The target is an acetyltransferase from Bacteroidaceae. The site spans helices, strands and loops, mixing charged, polar and hydrophobic side chains.

Target sequence: MQKRFNLQPGAIADLPRMQQTFEASVRQMCNRDYTEAQLDAWIGRATPSRWEELLTGDLQFLLAEEEATKALAGFTSINTQGYLHSMFVHPDYQRQGVATLLLNAAEAFARKHDAPSVHSEVSLTAQPFFTAKGYHIIKEQTVNIHPESLQNAVMEKQL

Starting binder, a nanobody: QVQLVETGGGLVQAGGSLRLSCAASGRAAHATTQAWFRQAPGTEREFVALITTNGRTKYADSVKGRFVISRDNDKNMAYLQMNSLKSEDTAIYYCGAGYGHYWFPDEFSLDNFYWGQGTQVTVSS

Predicted structure:
């Protein structure tokens, strides 16, 4: 039987399950592209105050829940200018179309608000997915996340 | 290849004011964050202020209340109004531009922004 996922807006009350999904995704899906020390630093910078700034700013959070269980399968966040900040799928839901569902919803949000493009700072791990969805690297970069540095790329798609 | 140009530096007496400008072109004109960093001789480049196209600002503690960053999104210009200048503000001031709206000052590196050539600010006693 094919699983079905429902989209809904995210709010501060969803923080604990969003944090669990983020940590699981980073720890279990990014380890071929980053060292354990880099993943520790990435997860560690997601402090409560950083989550609060993200959730109370201009980002619209979009959640994908499995219909039958109500489990959070993944989430993304985007603002009206086309800046996609996050995209994380729980490892238990990988390869079930969750990332595509979330990205389509984020792009629809951007189109609704007349953003000319979507751009994001994309991890080494996620770059193949975004490339397959028509995104192009416009800048490769290194981000300092003390005590580590992590490579990512700015990727963009014209809408 | 120059995508950011700083202007407005110079010599000023302590207690005085200067206004720095940064014009962005090319790929830097589409960046969503502009920032000012400064570097005194023998030091690492240090964060001064940032502003994003969605209006988020951050300041280094050493300049809070004295410096004001602003941006004209239509002209891709960022400005740094520097008031109550002190001798310790003497440095080369660099404009940077990057993508994203939620940068924290300690996340910057030389290769995650486009950078200008810098403009000298000298504060005399």

Structures and binding effects alike are computed, not measured. Numbering runs sequentially along each chain, and residues belong to the binder unless labelled as the target's. Each candidate is compared with the working design, the best so far.

## Candidate 1: CDR1 and position 110

Problem: What do Ala29Ser, His30Arg, Thr32Gln and Leu110Ser do together? Thr32 grazes target His119; the others have no steady partner.

Solution: The modelled interaction gets stronger, and all four are kept. The pose shifts. Arg30 forms a salt bridge with target Glu156 and hydrogen-bonds to target Ser117 and the Gln81 backbone. Gln32 hydrogen-bonds to target Asn79 and Gln81 and rests against target Tyr83 and His119. Longer polar side chains may help, though no substitution is tested alone.

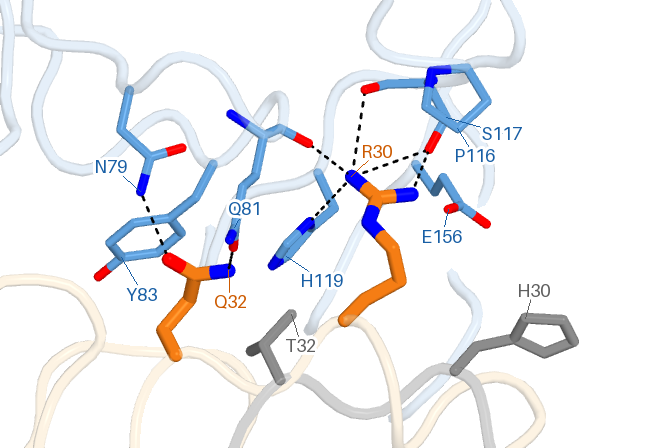
Thr32Gln and His30Arg (old side chains gray, new orange) near target Gln81, Tyr83 and Glu156 (blue). Throughout, dashed lines are the polar contacts of just the one model drawn; only those that persist from model to model count as bonds in the text.

## Candidate 2: positions 109 and 112

Problem: Ser109 hydrogen-bonds to the backbone of target Thr142, and Asn112 lies against target Gln141. How do Ser109Thr and Asn112Phe fare?

Solution: They are predicted to impair binding severely. No reliable pose emerges, so crowding is only a guess.

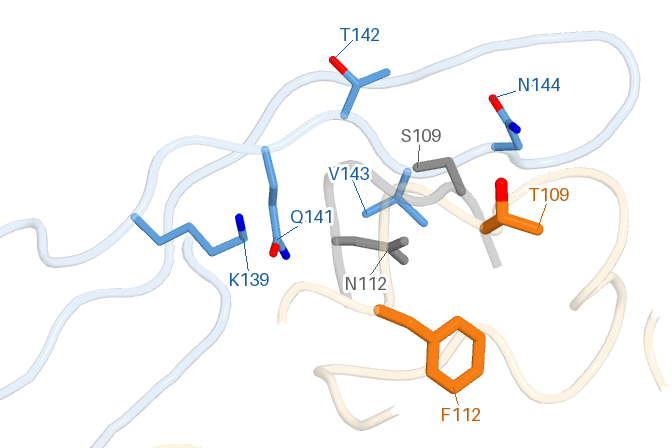
Asn112Phe and Ser109Thr overlaid on the earlier pose, near target Gln141 and Thr142.

## Candidate 3: positions 54 and 104

Problem: Asn54 contacts target Gly57 and Asp58, while Phe104 leans on target Arg45. What follows from Asn54Gly and Phe104Tyr?

Solution: Predicted binding improves, and both join the working design. Gly54 only brushes target Asp58. Tyr104 keeps the ring packing and adds a hydrogen bond to the backbone of target Arg45, a plausible contributor to the pair's gain.

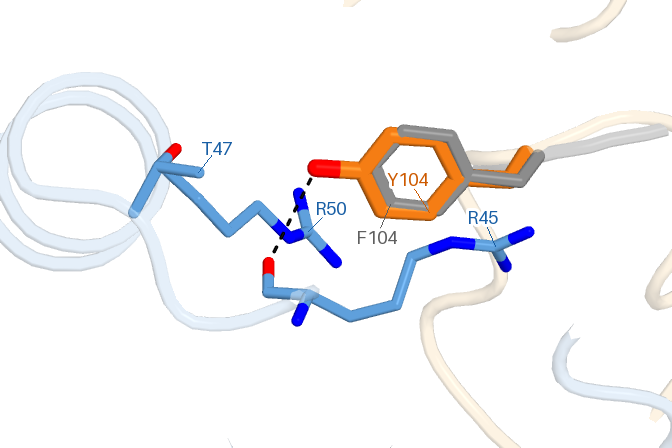
Phe104Tyr beside target Arg45 and Arg50.

## Candidate 4: positions 32 and 109

Problem: Gln32 hydrogen-bonds to target Asn79 and Gln81; Ser109 now skims target Thr142 and Asn144. What about Gln32Leu with Ser109Tyr?

Solution: The modelled interaction gets much weaker, leaving the pose uncertain. Leucine cannot make glutamine's hydrogen bonds and tyrosine adds bulk, so either could matter.

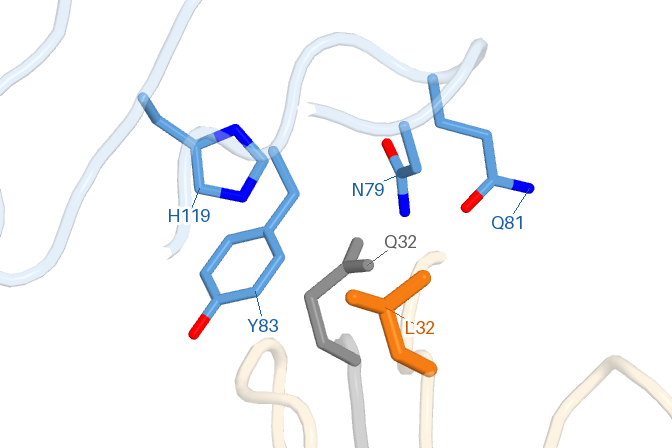
Gln32Leu near target Asn79 and Gln81.

## Candidate 5: across CDR3

Problem: Gly100 grazes target Tyr83 and Glu121, Trp103 contacts target Arg50 and Glu53, Tyr104 holds target Arg45, and Tyr114 meets target Lys139. What happens with Gly100Phe, Trp103Thr, Tyr104Glu and Tyr114Gln?

Solution: Predicted binding falls sharply, with no dependable pose. Lost aromatic packing or a ring in glycine's small space could be responsible.

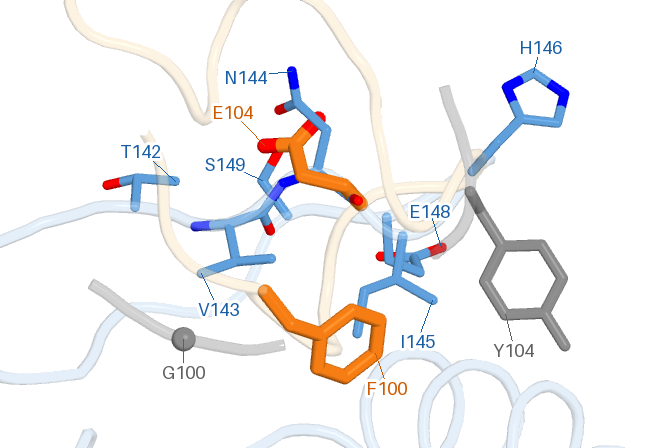
Gly100Phe and Tyr104Glu overlaid on the earlier pose, with target Thr142 through His146.

## Candidate 6: positions 102 and 111

Problem: Tyr102 hydrogen-bonds to target Glu121 and Gln141, and Asp111 to target Thr142 and Lys139. How do Tyr102Phe and Asp111Ala compare?

Solution: The modelled interaction is far weaker. Phe102 scarcely reaches target Glu121, and Ala111 retains only its backbone bond to target Lys139. Removing both polar groups probably loosens the hold on these strands.

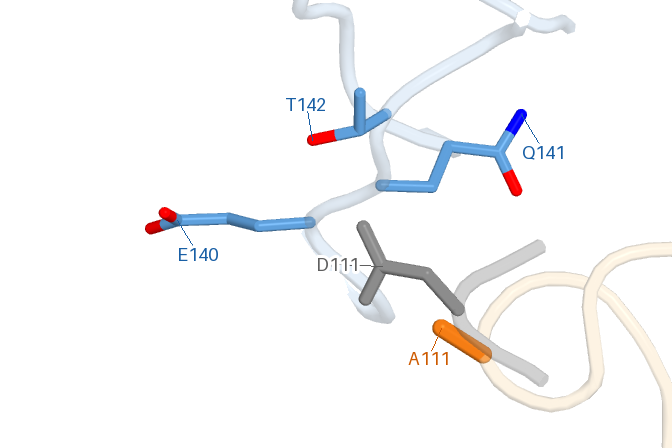
Asp111Ala beside target Gln141 and Thr142.

## Candidate 7: CDR1 and CDR3

Problem: Arg30 pairs with target Glu156, Gly100 skims target Glu121, Tyr102 bonds to that same glutamate, and Trp103 covers target Arg50 and Glu53. What do Arg30Leu, Gly100His, Tyr102Lys and Trp103Gly do?

Solution: The set is predicted to impair binding greatly. Leu30 contacts target His119, His100 bonds through its backbone to target Glu121, Lys102 meets target Arg50, and Gly103 has no lasting partner. These contacts apparently cannot replace Arg30's salt bridge and the aromatic packing.

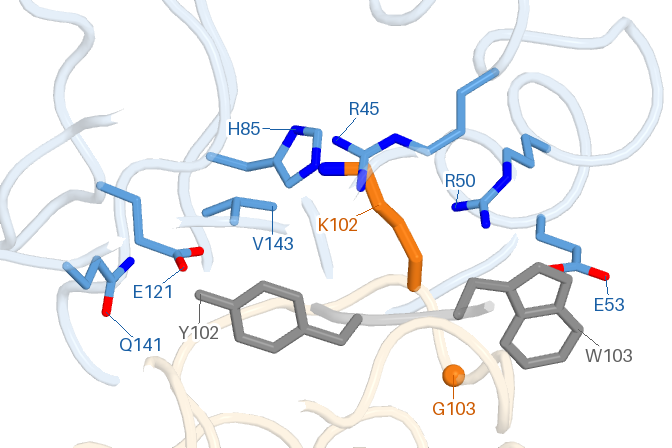
Tyr102Lys and Trp103Gly with target Arg50, Glu53 and Glu121.

## Candidate 8: position 112

Problem: Asn112 rests against target Gln141. What does Asn112Val do alone?

Solution: The modelled interaction weakens drastically, and no trustworthy pose remains. Asparagine's modest contact does not explain this. Its polarity or backbone preferences may support the loop, which would also fit candidate 2.

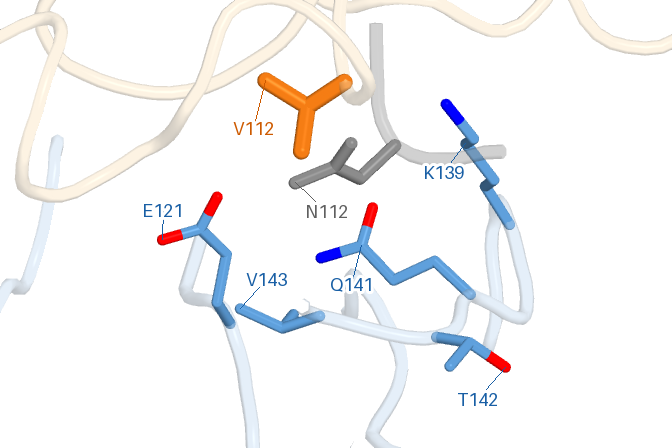
Asn112Val near target Gln141 and Thr142.

## Candidate 9: position 99

Problem: Tyr99 lies against target His119, Ile138, Lys139 and Val154, with its backbone bonded to that histidine. How does Tyr99Leu fare?

Solution: It is predicted to improve binding and is carried forward. Leu99 keeps the backbone bond and the packing against target Val154. Contacts alone do not explain the gain; perhaps a smaller hydrophobic group fits more comfortably.

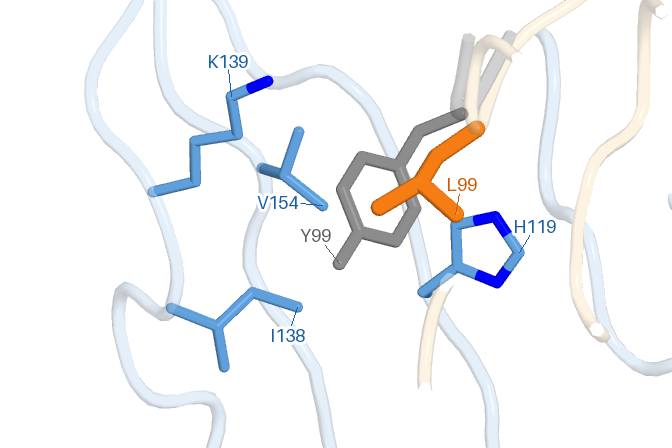
Tyr99Leu beside target His119 and Val154.

## Candidate 10: positions 58 and 101

Problem: Lys58 has no stable partner, while His101 nestles against target Leu59 and Tyr83. What comes of Lys58Ala and His101Arg?

Solution: The modelled interaction gets weaker. Arg101 gains a salt bridge to target Asp58 but leaves target Leu59. The compact ring may fit better, although Lys58Ala could also contribute.

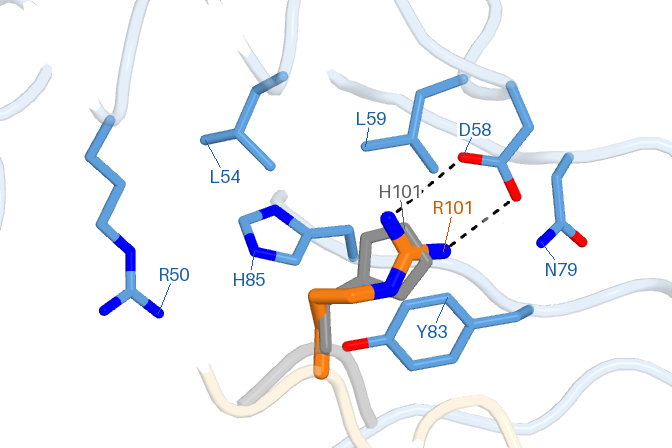
His101Arg near target Asp58, Leu59 and Tyr83.

## Candidate 11: positions 32 and 102

Problem: Gln32 hydrogen-bonds to target Asn79 and Gln81, and Tyr102 to target Glu121 and Gln141. What about Gln32Ile with Tyr102Arg?

Solution: Predicted binding is essentially unchanged, so the working design stays. Ile32 preserves packing against target Tyr83 and His119, and Arg102 forms a salt bridge with target Glu121. Both may be adequate replacements, or their effects may cancel.

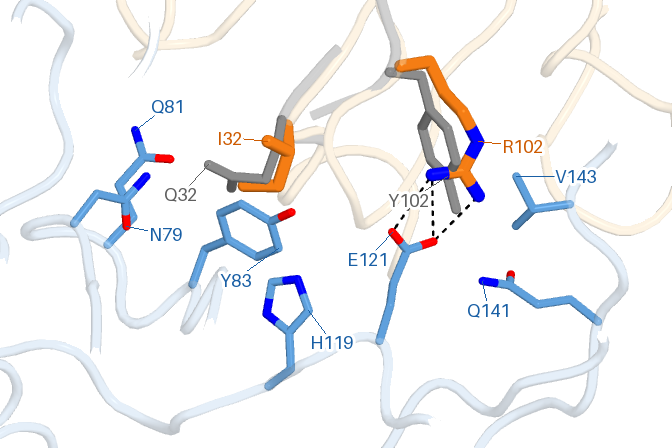
Gln32Ile and Tyr102Arg with target Tyr83, His119 and Glu121.

## Candidate 12: along CDR3

Problem: Tyr102 bonds to target Glu121, Asp106 pairs with target Arg45, Asn112 meets target Gln141, and Tyr114 brushes target Lys139. What follows from Tyr102Leu, Asp106Glu, Asn112His and Tyr114Leu?

Solution: The modelled interaction becomes far weaker, without a convincing pose. Replacing Asn112 is one suspect, given candidate 8, but the effects cannot be separated.

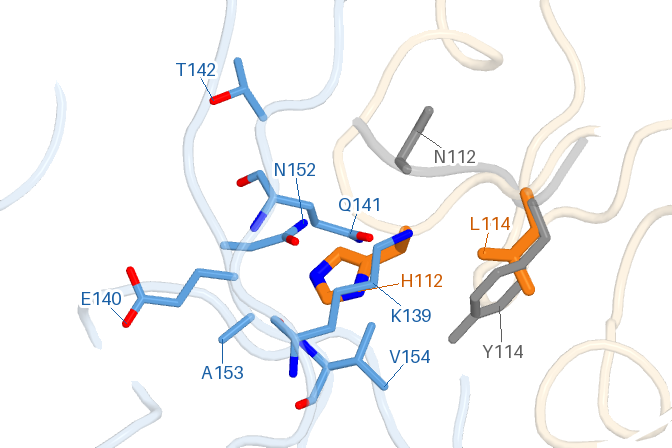
Asn112His and Tyr114Leu overlaid on the earlier pose, near target Lys139 and Gln141.

## Candidate 13: positions 103 and 114

Problem: Trp103 lies across target Arg50 and Glu53, and Tyr114 grazes target Lys139. How do Trp103Phe and Tyr114Arg compare?

Solution: They are predicted to impair binding. Phe103 hardly reaches either former partner, and Arg114 finds no steady contact. Tryptophan's broader ring may cover these long side chains better.

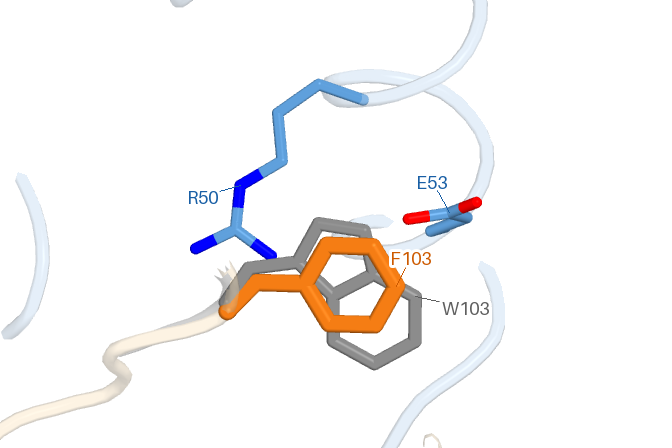
Trp103Phe beside target Arg50 and Glu53.

## Candidate 14: position 99 again

Problem: Leu99 touches target Val154 and bonds through its backbone to target His119. What does Leu99Gly do?

Solution: Predicted binding drops steeply. Gly99 loses both contacts and merely skims target Tyr83 and Glu121, while Tyr102 loses packing and its bond to target Gln141. A substantial side chain here probably positions the loop.

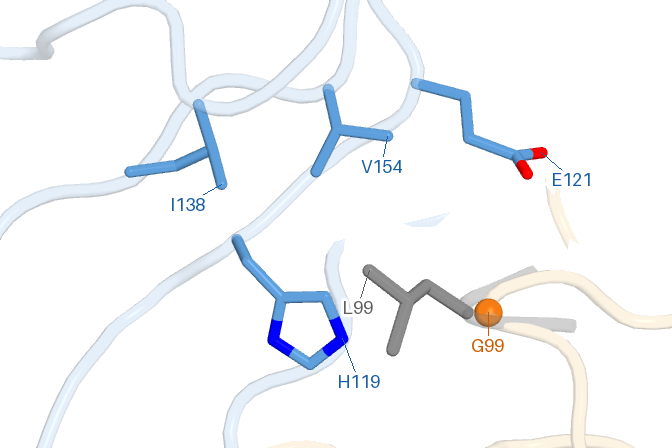
Leu99Gly near target His119 and Val154.

## Candidate 15: neighbouring pairs in CDR3

Problem: His101 contacts target Leu59 and Tyr83, Trp103 target Arg50 and Glu53, and Asn112 target Gln141; Phe113 has no regular partner. What happens with His101Glu, Trp103Gly, Asn112Leu and Phe113Ala?

Solution: The modelled interaction gets much weaker. Glu101 pairs with target Arg50 and Ala113 meets target Lys139, but Gly103 and Leu112 largely disengage. The lost packing likely outweighs the gains.

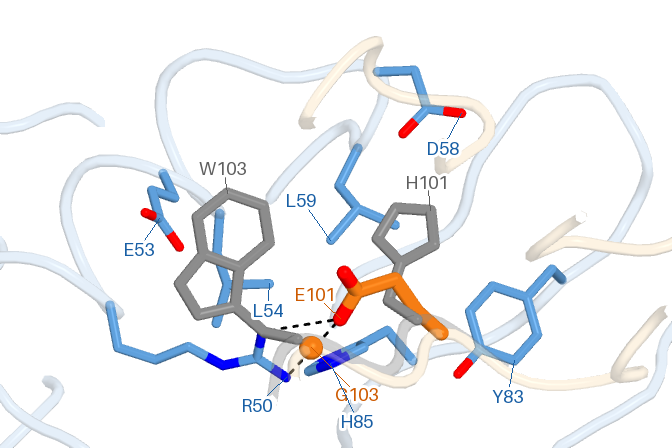
His101Glu and Trp103Gly with target Arg50, Glu53 and Tyr83.

## Candidate 16: positions 104 and 111

Problem: Tyr104 and Asp111 hydrogen-bond to the target backbone at Arg45 and Thr142, respectively. How do Tyr104Met and Asp111Gln fare?

Solution: The pair is predicted to impair binding. Met104 has no persistent contact, and Gln111 keeps only its backbone bond to target Lys139. These flexible side chains may reproduce the original geometry poorly.

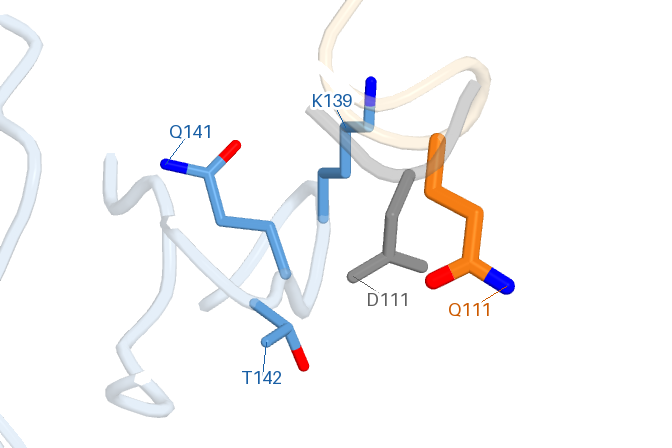
Asp111Gln beside target Lys139, Gln141 and Thr142.

## What this target wants

The best design is candidate 9, which inherits the substitutions of candidates 1 and 3. Its modelled interaction is far stronger than the starting design's, with a confidently predicted interface.

Final sequence: QVQLVETGGGLVQAGGSLRLSCAASGRASRAQTQAWFRQAPGTEREFVALITTGGRTKYADSVKGRFVISRDNDKNMAYLQMNSLKSEDTAIYYCGAGLGHYWYPDEFSSDNFYWGQGTQVTVSS

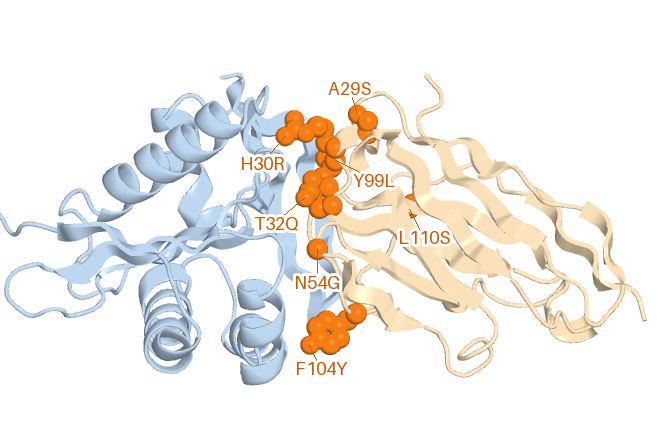
The final complex, with the target pale blue, the binder pale orange and changed side chains as orange spheres.

In CDR1, the predictions favor Arg30 reaching target Glu156 and Gln32 lying against target Tyr83 and His119. In CDR3, they favor a medium-sized hydrophobic residue at 99, where leucine beats both tyrosine and glycine, and asparagine at 112. Only those two positions are tested singly.

Combined substitutions point to a compact ring at 101, a broad ring at 103, tyrosine at 104 and aspartate at 111. Position 102 appears to want a hydrogen-bond donor for target Glu121: tyrosine, or arginine when accompanied by Ile32. Acidic Asp106 and Glu107 complement target Arg45 in the final model.

The predictions disfavor glycine at 99, hydrophobic replacements at 112, and combinations that strip CDR3 of aromatic packing or hydrogen bonds. A new salt bridge is no guarantee of stronger predicted binding, especially when packing is lost alongside it.